Mutations in a helical minibinder against an SCP2 domain-containing protein

A lone tryptophan, set in a helix between a methionine and a nearby arginine, was the most distinctive residue of the binding site. The target was an SCP2 domain-containing protein from a candidate division WOR-3 bacterium, and the binder was a 91-residue miniprotein.

Target sequence: MKYIKRIYVKITFWFLGRIFTFLHKIDPEVEKYWQKIENAQTFGFFIEPSGPCLLIERVNRKIKTSSKCIENADILFIFKTLNSAFEVFTAQKSTIRSYAENRILIKGDIGEVMWFMRIVDRVEFYLFPRFIAKRVIKKLPEMNFLTLALRRFLLILRFVLG

Starting binder sequence: GKKLKKKEKKELLLYIKFLLDFKNQFAKQLKEGKHESGKSSEKTVEVFDEYKEEVKEEVKEFDDDKELKKALKEYEKSIKDLKKLVKEKNQ

Backbone model:
């Protein structure tokens, strides 16, 4: 059970990372949110005690991701247990509910954290089917079906071609 | 139905509490000098104000629910106090 949860979260982080590197190029709202974050350059998801992890690095408007575990990222989301992360990424709990239950710790400049959370919500919107996304995300983006289908296709194509 | 609407209310209350907690953390950072004052802090206040307006519209869907209105009023007051704090720090 614990081993399977770890693998699922690692795979989910890998998919999230791939979306993070490309989404701003096809979704103007994501680019707008990135531009609102003026100072933070490193953004981390860290599952205590030793991962899995996702690190997002912003350099010259380029987004790079890795599985590095950095405890001093400019913005850091810490899941206190593997099960806490699994619950969020399988849509058993919303991120807000998990935070309210003290299962997630968030560090960083609060104003920039709030913009980053909008980016995360939008990334998750693309990653998950609508019925899963509405359990995790507070407010779903308003997007017509054809636009969403096209953007998801472009993300899949980027995933395949690298 | 009635069970679904009760869940939606609970989630909205949690969201308002989340926003209030984040506002309190920001206020603490500002008072402790861990956050630069000036345009950066004003931009953060604008984000909290945007979220306030979104929540206000959502609360309207619950037809004068006393618990939601009380939570919203507390958040609105906290943002007013935050604006005053930011203004004082930017002098």
């Amino acid at each position: 059970m614990k081993y399977i949860k770890r693998i699922y979260v690692k795979i989910t982080f890998w998919f999230l990372g791939r979306i993070f590197t490309f989404l701003h190029k096809i979704d103007p709202e994501v680019e707008k949110y990135w531009q609102k974050i003026e100072n933070a350059q490193t953004f981390g998801f860290f599952i205590e005690p030793s991962g899995p992890c996702l690190l997002i690095e912003r350099v010259n408007r380029k987004i790079k991701t890795s599985s590095k575990c950095i405890e001093n990222a400019d913005i850091l989301f810490i899941f206190k247990t593997l099960n806490s992360a699994f619950e969020v990424f399988t849509a058993q709990k919303s991120t807000i509910r998990s935070y309210a239950e003290n299962r997630i710790l968030i560090k960083g400049d609060i104003g920039e954290v709030m913009w980053f959370m909008r980016i995360v919500d939008r990334v998750e919107f693309y990653l998950f089917p609508r019925f899963i996304a509405k359990r995790v995300i507070k407010k779903l983006p308003e997007m017509n079906f054809l636009t969403l289908a096209l953007r998801r296709f472009l993300l899949i194509l980027r995933f395949v071609l690298g | 139905g009635k069970k679904l609407k009760k869940k939606e209310k609970k989630e909205l209350l949690l969201y308002i509490k989340f926003l209030l907690d984040f506002k309190n953390q920001f206020a603490k950072q500002l008072k402790e000098g861990k956050h630069e004052s000036g345009k950066s802090s004003e931009k953060t206040v604008e984000v909290f104000d945007e979220y306030k307006e979104e929540v206000k519209e959502e609360v309207k869907e619950f037809d004068d629910d006393k618990e939601l209105k009380k939570a919203l009023k507390e958040y609105e007051k906290s943002i007013k106090d935050l604006k005053k704090l930011v203004k004082e720090k930017n002098q």

The tryptophan was target W115. In the starting design, binder helix 1 laid F18 and F22 across a largely hydrophobic patch formed by target I96, Y99, I106, I110, V113, M114 and M117. Binder helix 2 ran along target G111, M114, W115 and R118, and salt bridges reached target E38, R97, R118 and K138.

All structures and binding changes came from a model's prediction of each variant's interface, and none was measured. Each step introduced mutations into the binder and compared the variant with the reference, the best design up to that point.

Step 1. The model suggested that Q25N+Q29T+E50Q left affinity far lower than before. In the reference, binder Q25 hydrogen-bonded to target Y99 and lay against I110, binder Q29 bonded to the backbone of target G108, and binder E50 formed a salt bridge with target R118. The variant could not be placed on the target with confidence, so its contacts were unknown. The shorter side chains may have lacked reach, but no single mutation could be blamed. The starting design remained the reference.

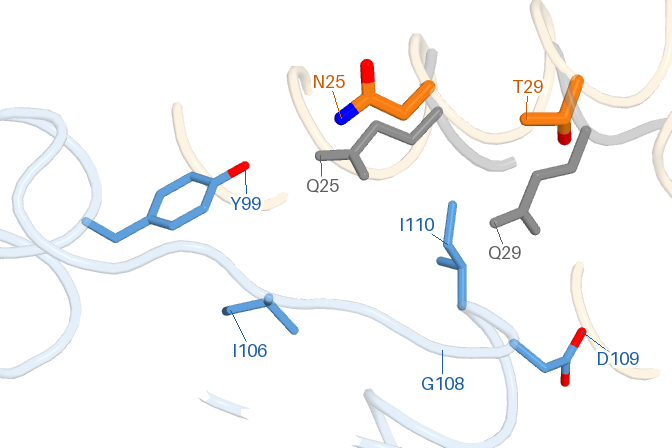
Q25N and Q29T beside target Y99, I106, G108, D109 and I110, with old side chains in gray, new ones in orange and target residues in blue. Each close-up shows one of several predicted models, with close polar atoms joined by dashes; a bond that most other predictions lack is treated as absent in the text.

Step 2. E11N+Y51W+E54D was predicted to be strongly unfavorable for binding. Binder position 11, in helix 1, lost its salt bridge with target R97. In helix 2, W51 still rested on target M114 and R118 but lacked the tyrosine's hydrogen bond to R118, while position 54 stayed marginal. The lost charge pair and the bulkier ring were both plausible causes, and the variant was discarded.

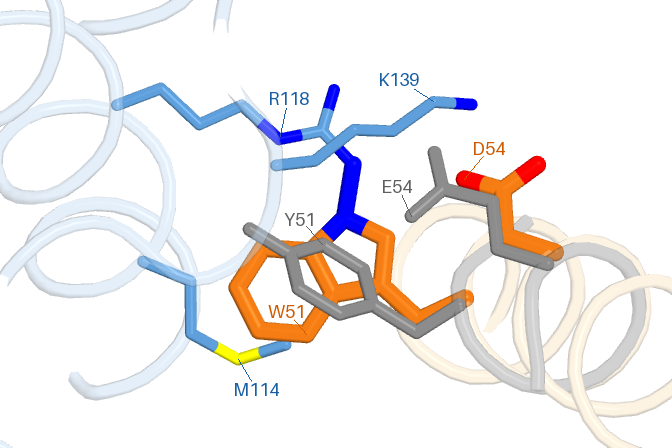
Y51W and E54D with target M114, R118 and K139.

Step 3. The L12M+L19A variant's predicted affinity probably sank below the reference. Both positions lay in helix 1 at the margin of the interface. Binder M12 grazed target K138 as leucine had, and A19 lost a faint contact with target M114. Elsewhere, some contacts formed, but binder F22, Q25 and Q29 each gave one up. Removing most of L19 may have loosened support for these neighbors. Neither mutation was kept.

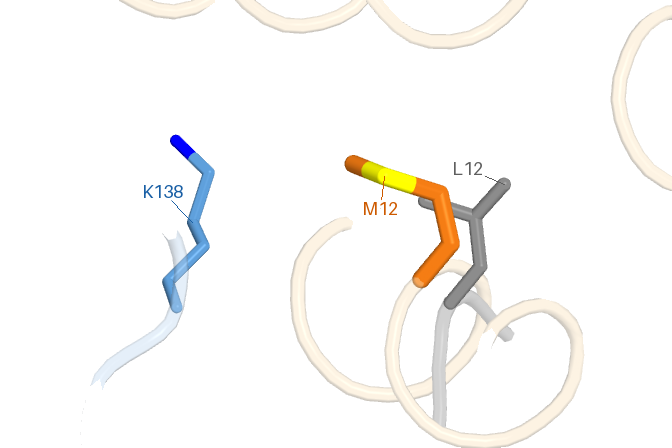
L12M next to target K138.

Step 4. The model suggested that E50M left affinity far higher than before. Binder position 50, in helix 2, exchanged its salt bridge with target R118 for packing against both W115 and R118. Methionine's flexible, nonpolar chain probably suited the indole ring and the aliphatic part of the arginine better than a carboxylate did. Binder E54 took over the salt bridge, and Y51 gained a hydrogen bond to the backbone of target M114, although binder Q25 and Q29 each lost a contact. This variant became the reference.

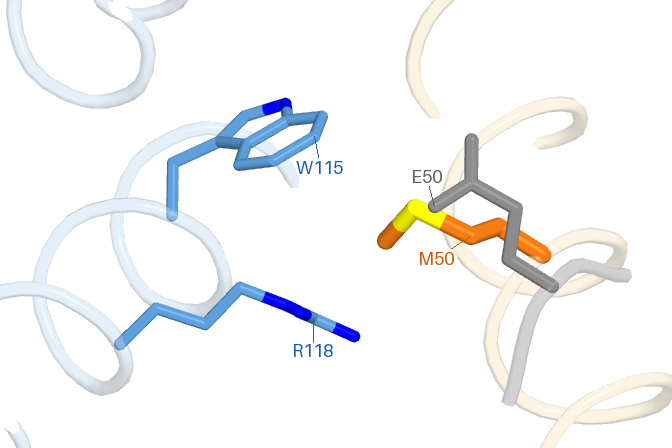
E50M with target W115 and R118.

Step 5. E54D was predicted to be neutral for binding. The shorter acid in binder helix 2 preserved the salt bridge with target R118 and also touched K139. Binder E46 gained contacts with target K36 and W115, whereas hydrogen bonds to target Y99 and R118 were lost elsewhere. Either acid apparently served at position 54, and the reference was unchanged.

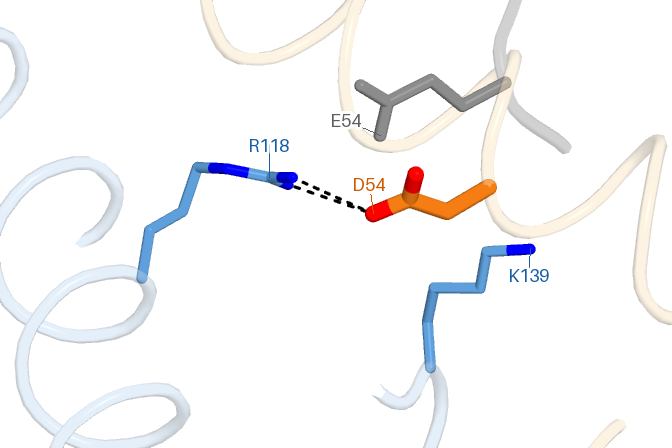
E54D with target R118 and K139.

Step 6. The L19M+D21I+T44Q variant's predicted affinity probably fell far below the reference. Binder L19 had only brushed target M114, D21 had hydrogen-bonded to target Y99, and T44, in helix 2, had sat against target G111. The model found no reliable bound arrangement for the variant. Isoleucine could not have made the hydrogen bond, and glutamine may have been too long for the close approach to a glycine, but these effects were not separated. The variant was dropped.

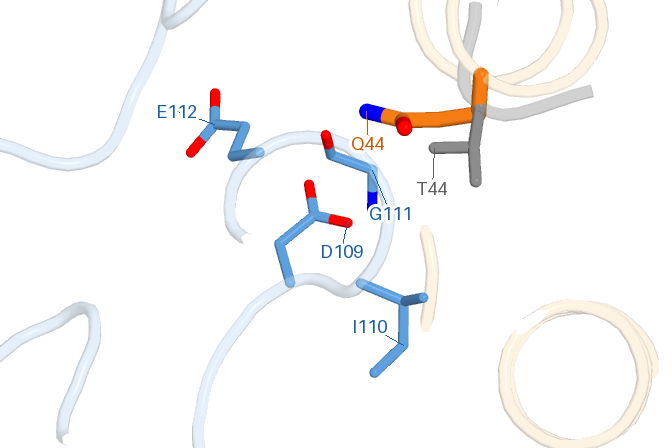
T44Q beside target D109, I110, G111 and E112.

Step 7. The model suggested that L14Q+F22I left affinity much lower than before. Binder F22 had spanned target Y99, I106, I110, V113, M114 and M117, whereas I22 reached only I110. Binder Q14 lost the leucine's packing against target R97, and nearby E11 lost its bonds to target S94 and R97. A short, branched side chain probably filled the hydrophobic patch poorly, though the polar residue at position 14 may have shared the cost. Neither mutation was retained.

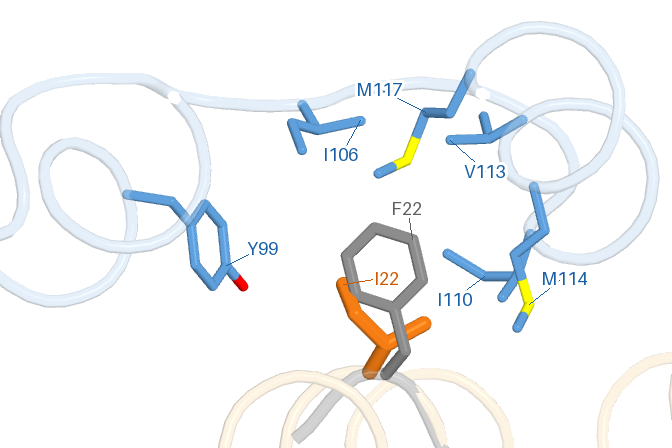
F22I with target Y99, I106, I110, V113, M114 and M117.

Step 8. L19V+H35N was neutral for predicted binding. Binder V19 made firmer contact with target M114 than leucine had, while N35, in a binder loop, lost the histidine's hydrogen bond to target D109. Other contacts formed around target K36 and W115, and hydrogen bonds to Y99 lapsed. The changes may have offset one another or each mattered little. The reference stood.

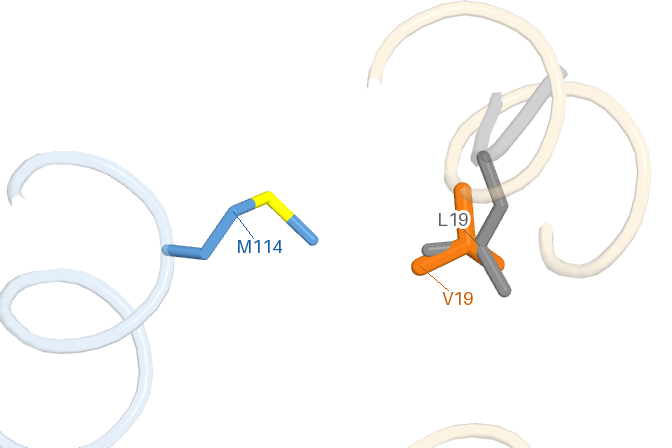
L19V next to target M114.

Step 9. The S40Q variant's predicted affinity probably stayed level with the reference. Binder S40, in helix 2, had scarcely reached target D109, and the longer glutamine formed a hydrogen bond with it. Such a bond at the rim may have done little more than replace bonds to water. The mutation was not carried forward.

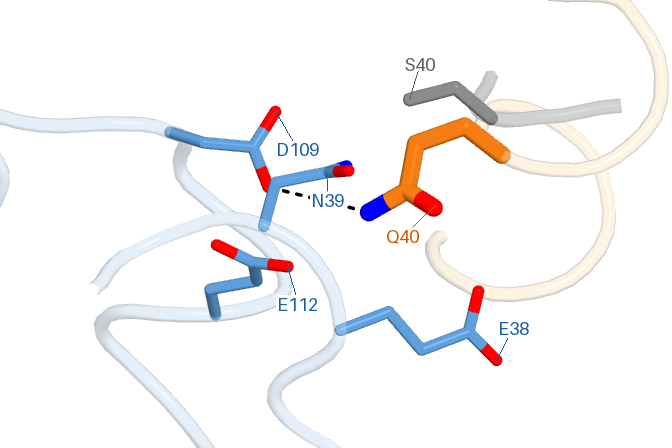
S40Q with target E38, N39, D109 and E112.

Step 10. The model suggested that E54Q left affinity lower than before. The amide replaced the salt bridge to target R118 with a hydrogen bond and touched K139. The shifts elsewhere closely resembled those seen with E54D in step 5, which had kept the charge at no predicted cost. The comparison suggested that negative charge mattered more than length at this position. The mutation was rejected.

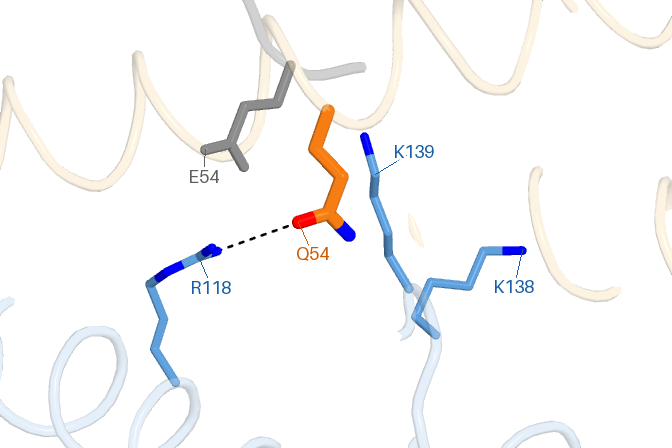
E54Q with target R118, K138 and K139.

Step 11. Q25R+E58M was predicted to be favorable for binding. Binder R25 kept the hydrogen bond to target Y99 and restored packing against I110, probably through its long aliphatic stem. In helix 2, M58 traded a salt bridge with target K138 for packing against K138 and K139. Binder K43 and E46 also gained contacts with target K36, while Y51 lost its hydrogen bond to target R118. The exchange at position 58 recalled E50M, but the gain could not be assigned to either mutation. Both entered the reference.

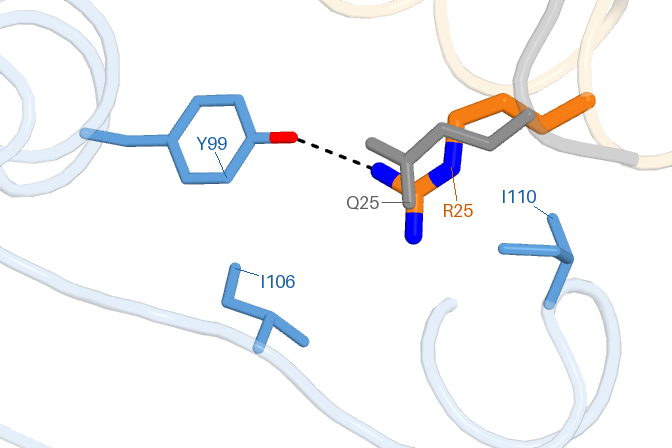
Q25R with target Y99, I106 and I110.

Step 12. The F22M+K43N+E54D variant's predicted affinity probably rose above the reference. Binder M22 retained target I106, I110 and M114 but no longer touched Y99 or V113. Binder N43 replaced a salt bridge to target E38 with a hydrogen bond and added another to the K36 backbone, while D54 kept the glutamate's contacts. Binder Q29 now bonded to the backbone of target G108 and I110, although M58 lost contact with target K138. The flexible methionine may have let helix 1 settle closer, but its contribution was not isolated. All three mutations were carried forward.

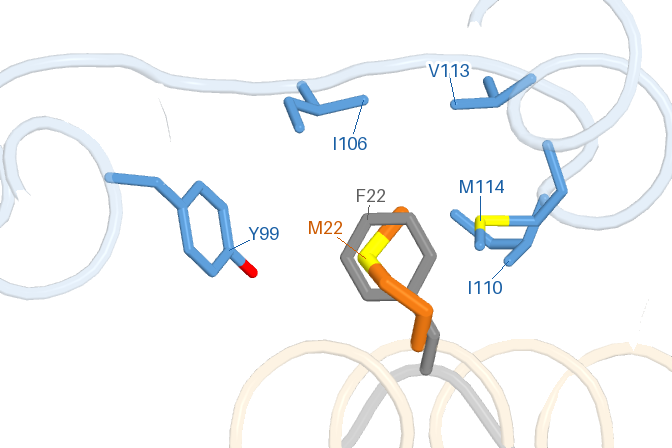
F22M with target Y99, I106, I110, V113 and M114.

Step 13. The model suggested that H35K+S40N left affinity about where it was. Binder K35 made no lasting contact, so the loop's hydrogen bond to target D109 disappeared, but binder N40 formed one with the same residue. One rim contact had apparently replaced another, and the reference was retained.

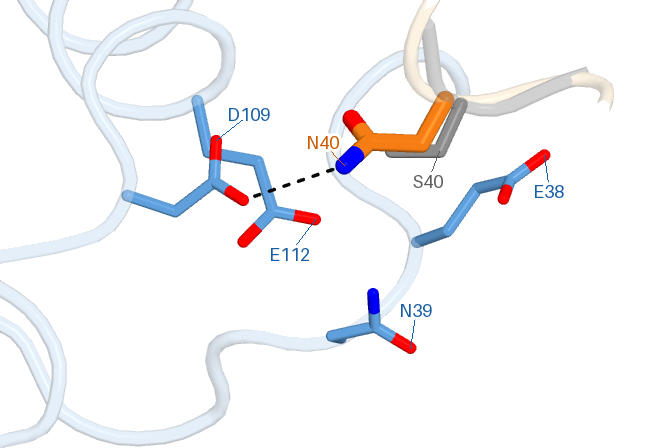
S40N with target E38, N39, D109 and E112.

Step 14. K2E was predicted to be neutral for binding. Binder position 2, at the start of helix 1, made no persistent contact as either lysine or glutamate. The charge reversal was presumably too far from the target to matter, and it was not kept.

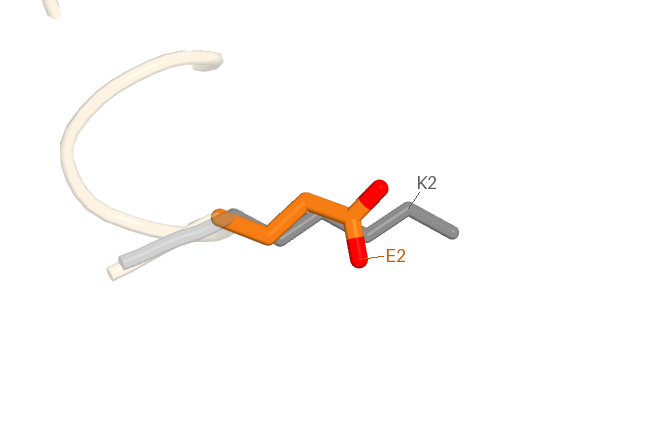
K2E, with no target residue near enough to be drawn.

Step 15. The N43D+Y51F variant's predicted affinity probably remained level with the reference. Binder D43 gained a salt bridge with target K36 but brought a like charge close to target E38. Binder F51 still packed against target M114 and R118, without the hydrogen bond to the M114 backbone. Attraction and repulsion may have balanced at position 43, and the ring at position 51 seemed more important than its hydroxyl. The reference did not change.

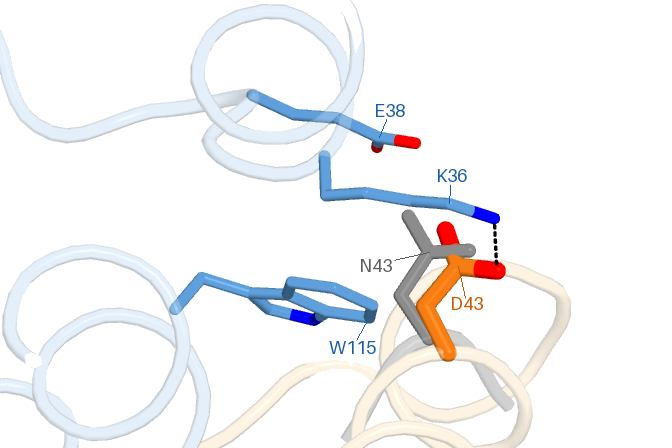
N43D with target K36, E38 and W115.

Step 16. The model suggested that E11Q+M22E+K39V left affinity lower than before. Binder Q11 lost the salt bridges to target R97 and K138 and the hydrogen bond to S94. Binder E22 gave up the methionine's packing and only skimmed target Y99 and I110. Binder V39 still touched target E38 but could not form the lysine's salt bridge. A carboxylate facing the hydrophobic patch was a likely liability, though the lost charge pairs may also have contributed. The variant was discarded.

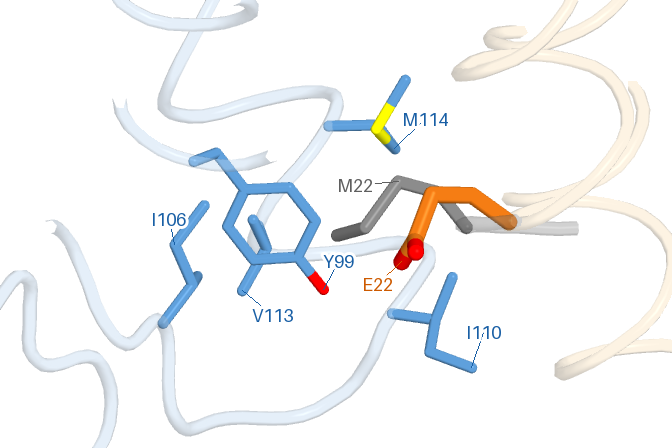
M22E with target Y99, I106, I110, V113 and M114.

Step 17. S40Q+V47I was neutral for predicted binding. Binder Q40 hydrogen-bonded to target N39 and D109, and I47, in helix 2, met target M114, W115 and R118 just as valine had. Meanwhile, binder N43 lost its bond to target E38 and M50 its packing against target R118. The extra carbon at position 47 appeared to be tolerated without benefit, and neither mutation was adopted.

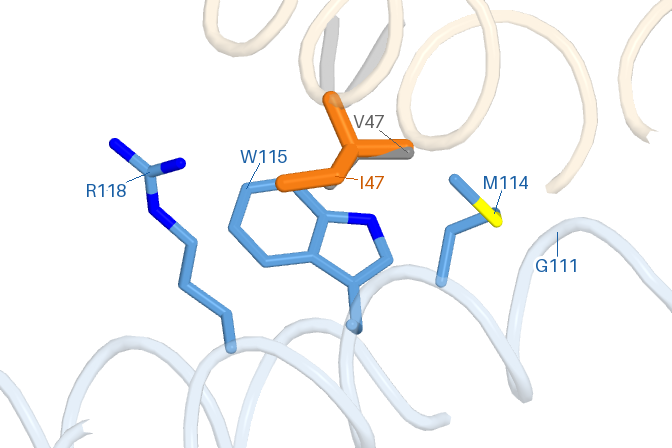
V47I with target G111, M114, W115 and R118.

Step 18. The E36N variant's predicted affinity probably stayed level with the reference. Binder E36, in a loop, had only a fleeting contact with target N39, and asparagine had no stable one. Little was evidently at stake there, and the mutation was not kept.

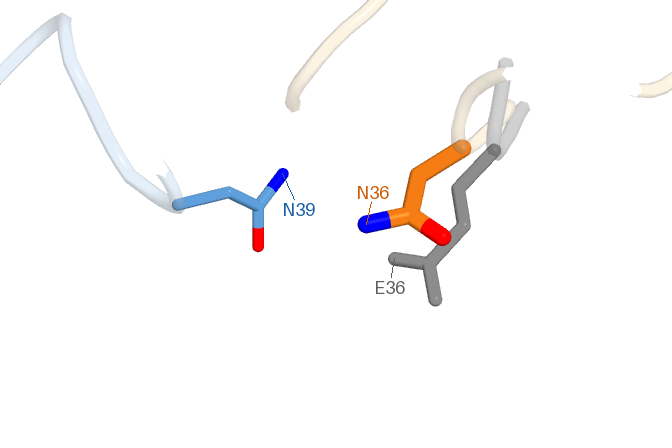
E36N near target N39.

The best design overall was that of step 12, carrying F22M+Q25R+K43N+E50M+E54D+E58M. Its interface was modelled with confidence, and its predicted binding was far better than that of the starting design.

Final binder sequence: GKKLKKKEKKELLLYIKFLLDMKNRFAKQLKEGKHESGKSSENTVEVFDMYKEDVKEMVKEFDDDKELKKALKEYEKSIKDLKKLVKEKNQ

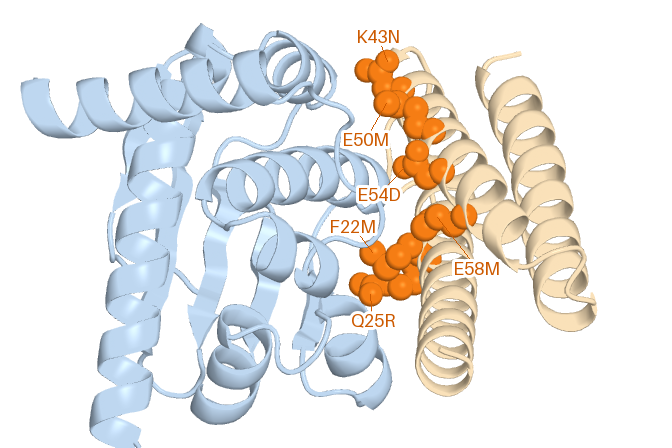
The final complex, with the target in pale blue, the binder in pale orange and the side chains that differ from the start as orange spheres.

The predictions favored a nonpolar core contributed by both binder helices. On helix 1, L14, Y15, F18, F26 and a methionine or phenylalanine at position 22 covered the target surface from I96 and R97 to I110 and M114. On helix 2, valine or isoleucine at 47, F48 and a tyrosine or phenylalanine at 51 covered target M114 and its surroundings. The clearest single gain came from methionine at binder position 50, against target W115 and R118.

Around this core, the predictions favored an acid of either length at binder position 54 for target R118. The best design also had long polar side chains at 25 and 29 for target Y99 and the G108 to I110 backbone, glutamate at 11 for target R97 and K138, and asparagine at 43 for target K36 and E38, although none was tested alone. Extra hydrogen bonds to target D109 brought no predicted gain.

The most direct evidence for what to avoid concerned removal of the charge at binder position 54. On weaker evidence from combined mutations, the predictions also disfavored isoleucine or glutamate at 22, an amide at 11 or 14, shorter residues at 25 and 29, alanine at 19, tryptophan at 51 and a longer side chain at 44, opposite target G111.